# Side-chain replacements in a minibinder for a PadR-family regulator

The target is a PadR N-terminal domain-containing transcription regulator from Lactobacillales, and the sequence shown may be one domain of it.

Target sequence: MTRNSHLPLTETTTYVLLALTQPLHGYGAIQRIAELSNGAVKVAAGTMYGAIENLLKLEWIHEVPSADKRRRVYELTAKGRDILQQEVQRLRQLGNLATQVGY

Starting 66-residue minibinder: DPEEEAGFERLARAIGSLSEEEQERYFLDFVFGVEDPDDLSPEERRDFRRFMRRFRRFLRRRRARQ

In silico complex, binder last:
Amino acid sequence: MTRNSHLPLTETTTYVLLALTQPLHGYGAIQRIAELSNGAVKVAAGTMYGAIENLLKLEWIHEVPSADKRRRVYELTAKGRDILQQEVQRLRQLGNLATQVGY
Amino acid sequence: DPEEEAGFERLARAIGSLSEEEQERYFLDFVFGVEDPDDLSPEERRDFRRFMRRFRRFLRRRRARQ
């Protein structure tokens, strides 16, 4: 079985998808990524712009209505959830292998 | 940061020829999700200004390479 041709994802793309498992605007996603990674991953605004633009083109995220109707808010599509799940599975398999060899 | 550079390059291609005001409105809408900068919190406004400074610096470098 060959894995999805889009894998592996970059670390940035993976964190952006993880942040957008809940509806957030781009700045909110930057803050959420820093929070999720305990400050280890900080996504610059230009990087976030490029990620959002690319993920919208791929249809891995979409714009959704928000409680604050003044904000453009993004969230994963079904396709985006599927890709994220596949990447997480790939990373878990790598982690399991690392444990087997003593890491 | 190559990913930030790539993002700025995409932004420059999309809006680099627009006025500074138009560039600001585009970025406010796309990343901050507001039409009016008065809707930004003080923290958001500070980070927005920092971002615009970095983007302008990138645009100056980009023009120098032409």

The site on the target includes helical residues T12, G26, Y27, A45 to T47, Y49, G50 and E53, with R71 in a loop and R72 and Y74 in a strand. All three binder helices face it. Every structure and binding effect described here is a computed prediction, not a measurement. Each design is made from and compared with the template, the best design so far.

1. L11N, D29N and E44K together are predicted to weaken binding greatly. The template's L11 lies against target Y49, while D29 and E44 form salt bridges with target R72 and R71. The replacements remove a hydrophobic side chain, neutralize one acid and reverse the other's charge. No reliable complex emerges, and their effects cannot be separated.

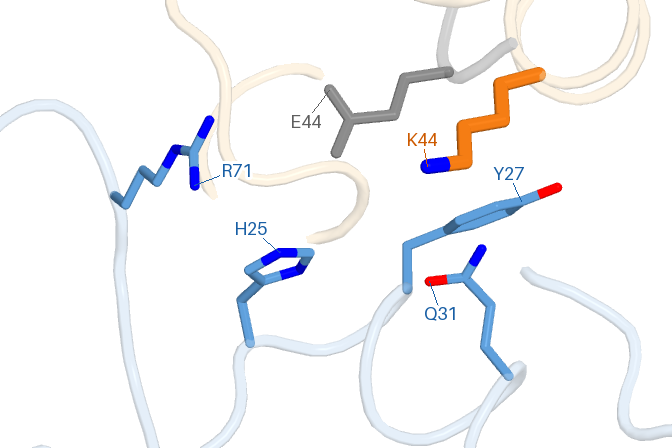
E44K near target H25, Y27, Q31 and R71, with the old side chain gray, the new one orange and target residues blue. These views use one predicted model apiece and draw its polar contacts as dashes; a bond that most other predictions lack is treated as absent in the text.

2. R10K, in helix 1, ranks far higher and becomes the template. Arginine rests on target G50 and hydrogen-bonds to its backbone, whereas lysine forms a salt bridge with target E53. Binder F30 also trades contact with target R72 for L56. The new charge pair may contribute to the gain.

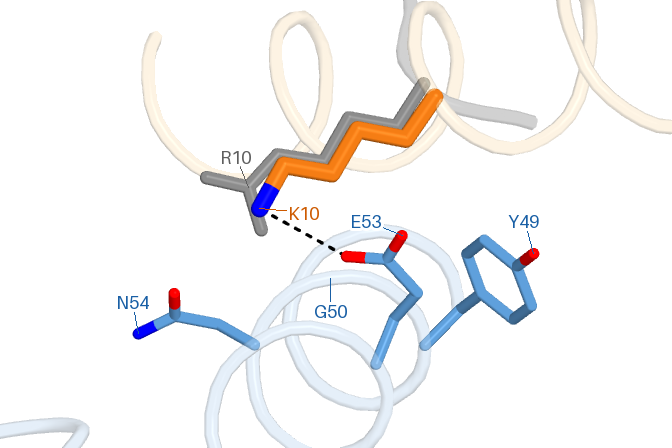
R10K with target Y49, G50, E53 and N54.

3. With G7L, F32Y and F51W, the design is expected to be a much weaker binder. Binder G7 grazes target G46, Y49 and G50, F32 contacts target Y27, and F51 contacts target Y27 and A45. Each replacement adds bulk, so crowding is plausible, but the binder cannot be placed reliably enough to tell.

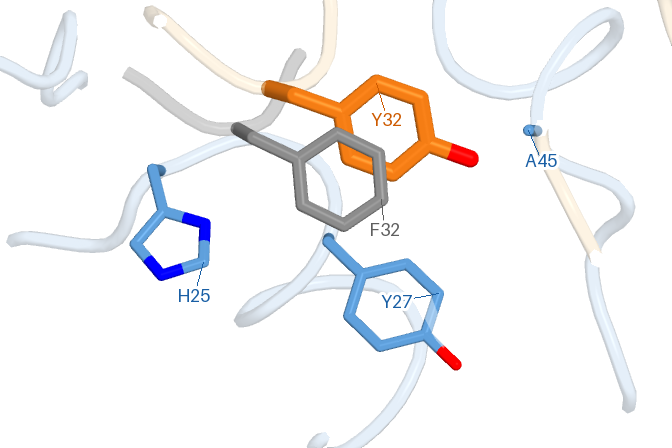
F32Y with target H25, Y27 and A45.

4. E3Y, D39E and E44W rank far lower. Binder Y3 meets target N54, giving up glutamate's hydrogen bond to target T12. Binder W44 lies against target Y27, I30 and A45 but cannot keep the R71 salt bridge, and position 39 remains peripheral. The binder shifts and its E4 loses contacts with target A44 and T47, suggesting that the added aromatic contact does not repay the lost polar bonds.

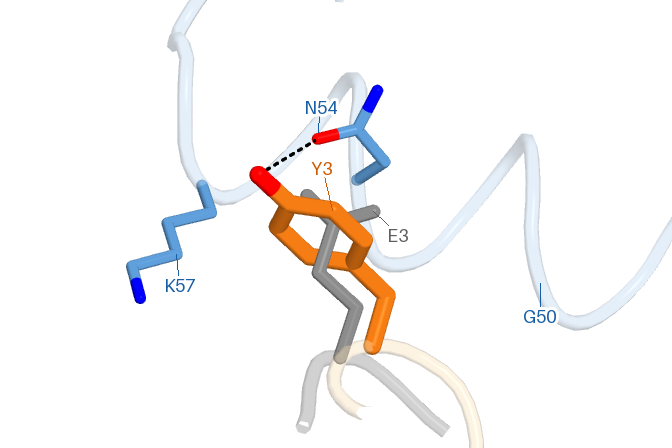
E3Y with target G50, N54 and K57, the old binder superimposed on the new pose.

5. A large predicted loss of binding follows E4K, D39E and D47A. In the template, E4 hydrogen-bonds to target G46 and T47, D47 hydrogen-bonds to target Y27, and D39 only brushes target R71. Losing the acids at 4 and 47 may remove two anchors, although the modelled complex is too uncertain to confirm this.

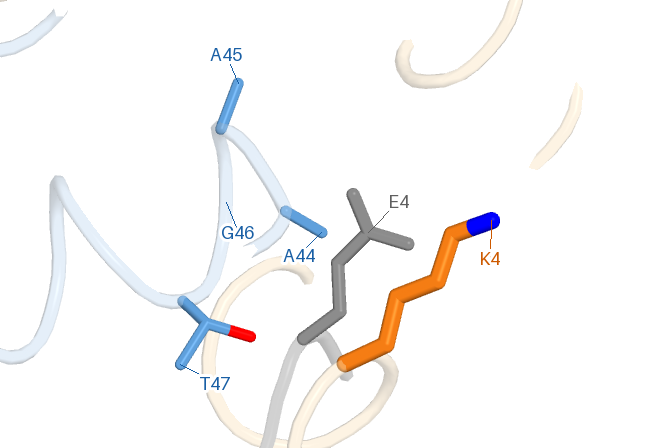
E4K with target A44, A45, G46 and T47.

6. D1P is predicted to weaken binding. The binder's N-terminal aspartate makes marginal contact with target A44 and T47, and proline makes no lasting contact. So small a difference does not explain the result.

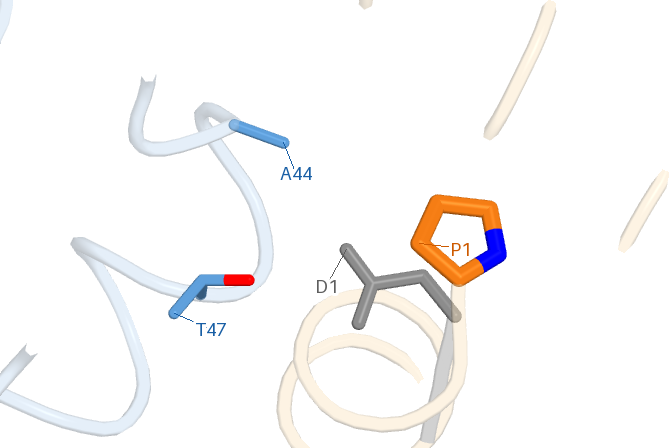
D1P with target A44 and T47.

7. The design carrying V31T, D39P and E44D ranks far lower. Binder V31 normally sits on target G26, with backbone hydrogen bonds to target G26 and Y27. Threonine adds polarity there, proline constrains the loop at 39, and the shorter acid at 44 may not reach target R71. With no dependable binding pose, these remain conjectures.

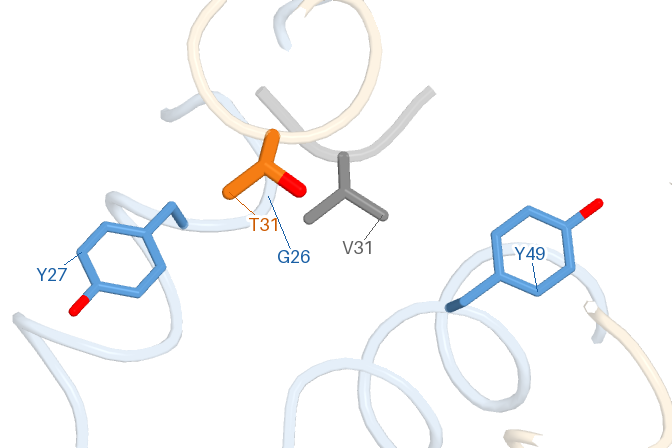
V31T with target G26, Y27 and Y49.

8. F8L and E22G are predicted to strengthen binding, and both enter the template. Binder F8 contacts target G46, while L8 has no persistent target contact, and neither residue at 22 has one. Binder F51 now reaches target G46. A smaller residue at 8 may let helix 3 settle closer, but neither replacement is tested alone.

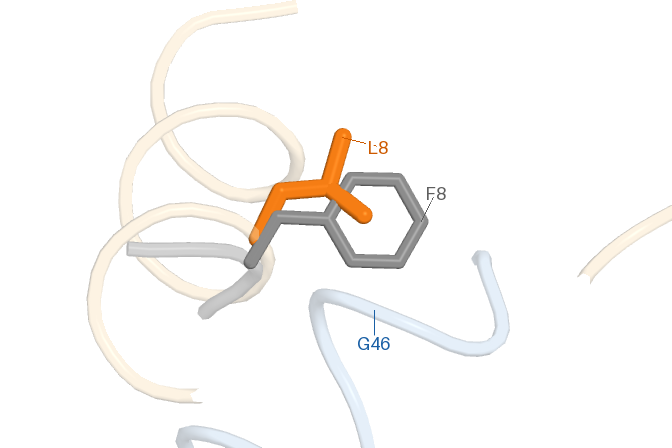
F8L with target G46.

9. F30W with V34Y is expected to give a much weaker binder. Binder F30 spans target Y49, I52, E53 and L56, and its backbone hydrogen-bonds to target Y74. Tryptophan contacts target M48, Y49 and I52 and loses that bond. In the following loop, position 34 moves from target R71 to R70, and binder V31 loses its packing on target G26. The larger rings may unseat this segment.

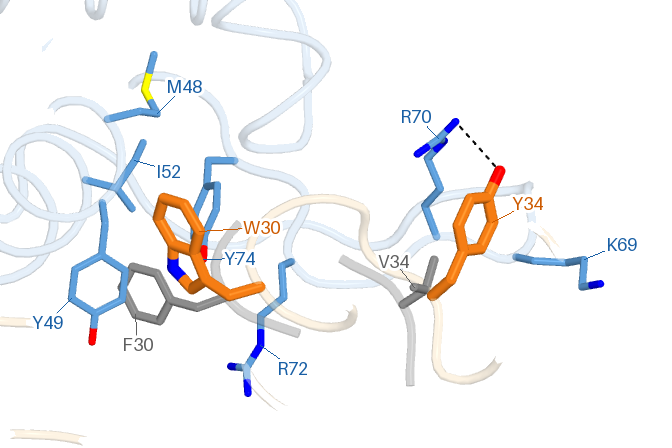
F30W and V34Y with target M48, Y49, I52, R70, R72 and Y74.

10. Y26F, in helix 2, ranks lower. The ring still lies against target Y49 but can no longer hydrogen-bond to it. Helix 1 gains some contacts, while the backbone bonds from binder E4 to target T47 and binder F30 to target Y74 disappear. The hydroxyl, the only group removed, probably helps position the binder.

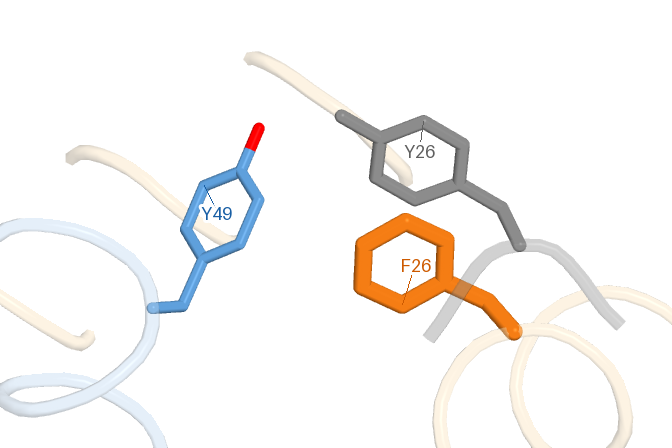
Y26F with target Y49.

11. F27Y leaves predicted binding essentially unchanged, and the template stays as it is. Either ring only skims target A45 and Y49, so the added hydroxyl appears to offer little.

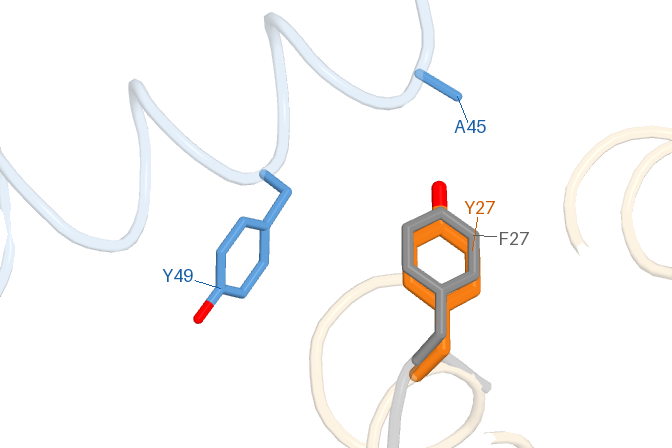
F27Y with target A45 and Y49.

12. Combining F27Y, F30M and P42R gives a higher-ranking design, the new template. Binder M30 keeps the contact with target Y49 and the backbone bond to Y74, but gives up I52, E53 and L56. Position 27 remains marginal, position 42 stays clear of the target, and binder D29 approaches the like-charged target E63. These contacts do not account for the gain. Since F27Y alone is neutral, F30M or P42R is the likelier source.

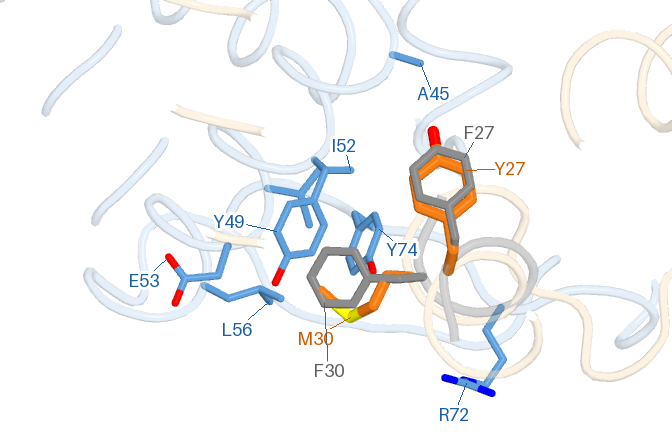
F30M and F27Y with target A45, Y49, I52, E53, L56, R72 and Y74.

13. L11Y and E44D are predicted to weaken binding sharply. Tyrosine may be too large for leucine's place against target Y49, and aspartate too short to match glutamate's contacts with target Y27 and R71. As in design 7, which also carries E44D, no trustworthy pose results, but neither design isolates that replacement.

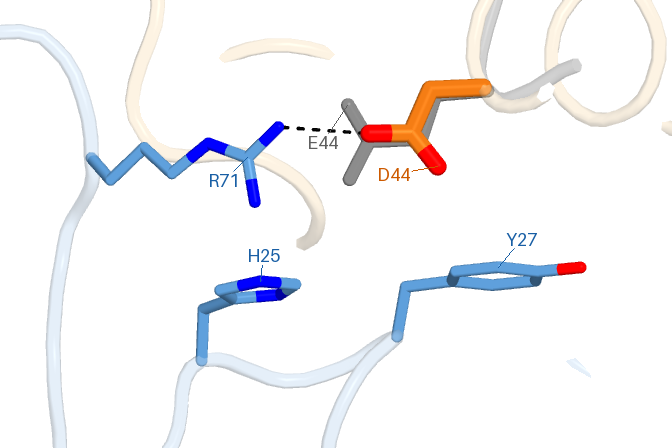
E44D with target H25, Y27 and R71.

14. Shortening two helix 1 acids, through E3D and E4D, yields a design expected to be a weaker binder. Binder D3 still touches target T47 but loses the hydrogen bond to T12. Binder D4 keeps its bonds to the target backbone at G46 and T47, yet loses its packing on G46 and a bond to the T47 side chain. With charge preserved, reach is the probable difference.

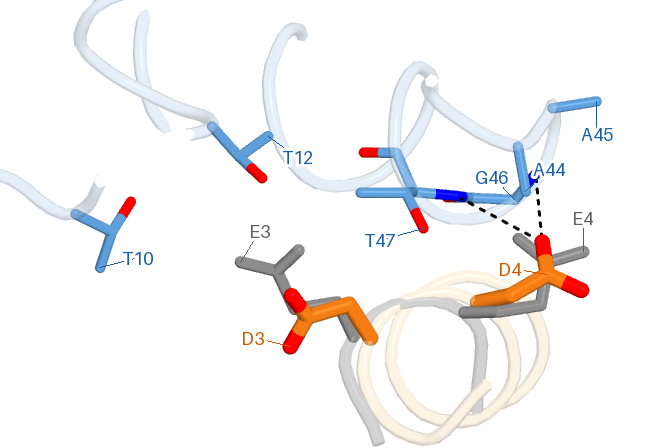
E4D and E3D with target T10, T12 and A44 to T47.

15. K10R, Y27F and M30F, which restore three starting residues, rank far lower. Binder F30 regains target I52 and F27 rests on target A45, but binder E3 and E4 lose contacts with target T47 and G46, respectively. Binder R10 keeps the salt bridge with target E53, so that bridge alone cannot explain lysine's advantage in design 2. The seating of helix 1 may also matter.

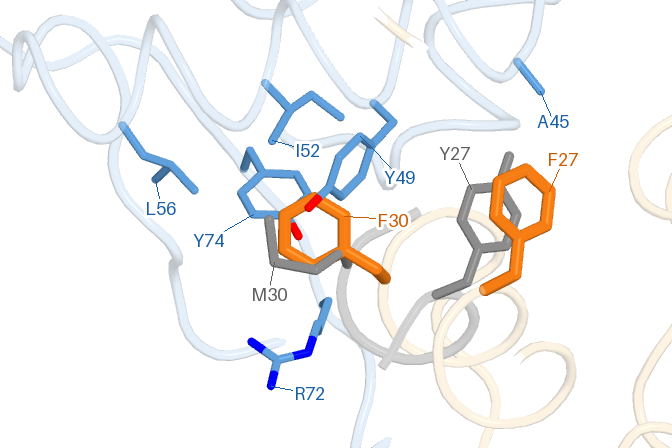
M30F and Y27F with target A45, Y49, I52, L56, R72 and Y74.

16. Y27F and M30E are predicted to weaken binding substantially. Binder E30 forms a salt bridge with target R72, giving up methionine's contact with Y49 and its backbone bond to Y74. Binder F27 has no sustained target contact, and E4 loses bonds to the target backbone. Given the neutral exchange at 27 in design 11, the likelier cause is a charge where nonpolar packing is preferred.

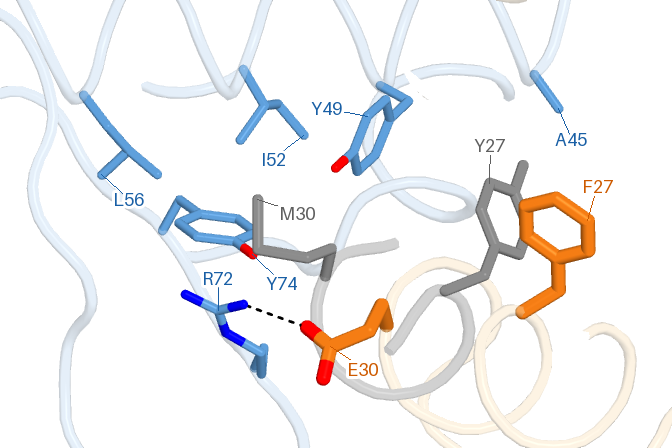
M30E and Y27F with target A45, Y49, I52, L56, R72 and Y74.

17. K10H ranks far lower. Histidine lies against target Y49, and the salt bridge with target E53 is lost, although binder D29 no longer sits close to target E63. Shorter and mostly uncharged at neutral pH, histidine is probably a poor partner for E53.

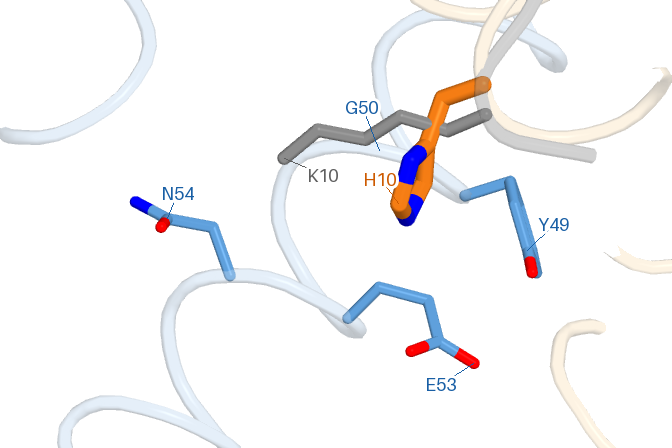
K10H with target Y49, G50, E53 and N54.

Design 12 is the best overall, carrying F8L, R10K, E22G, F27Y, F30M and P42R. It ranks far higher than the starting design, and its interface is predicted with confidence.

Final sequence: DPEEEAGLEKLARAIGSLSEEGQERYYLDMVFGVEDPDDLSREERRDFRRFMRRFRRFLRRRRARQ

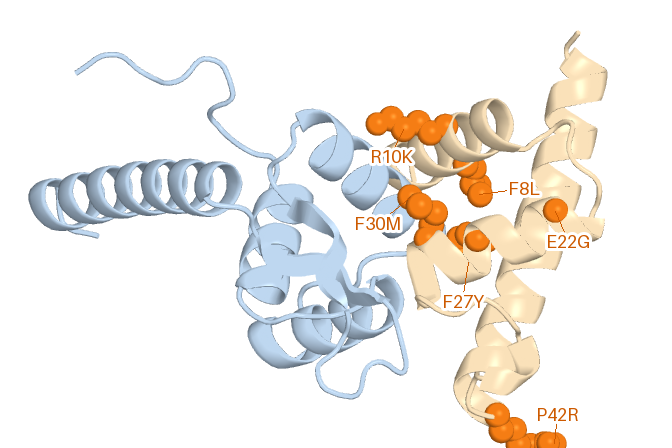
The final complex, with the target pale blue, the binder pale orange and side chains that differ from the start as orange spheres.

Against this target, the predictions favor lysine at binder position 10, facing target E53, and tyrosine at 26, hydrogen-bonded to target Y49. These preferences rest on single replacements, as do the tolerance of either phenylalanine or tyrosine at 27 and the preference for aspartate over proline at 1.

Evidence elsewhere comes from combined replacements. It favors glutamates at 3 and 4, long enough to reach target T12, G46 and T47, and nonpolar L11, M30 and V31 around target Y49. The best model also pairs the backbone of binder residues 30 to 33 with target G26, Y27, R71, R72 and Y74. Binder D29 and E44 complement target R72 and R71, F32 and D47 engage target Y27, and F51 covers target A45 and G46. The predictions argue against shortening or reversing the interface acids, placing a charge at 30, or enlarging side chains that already fit closely.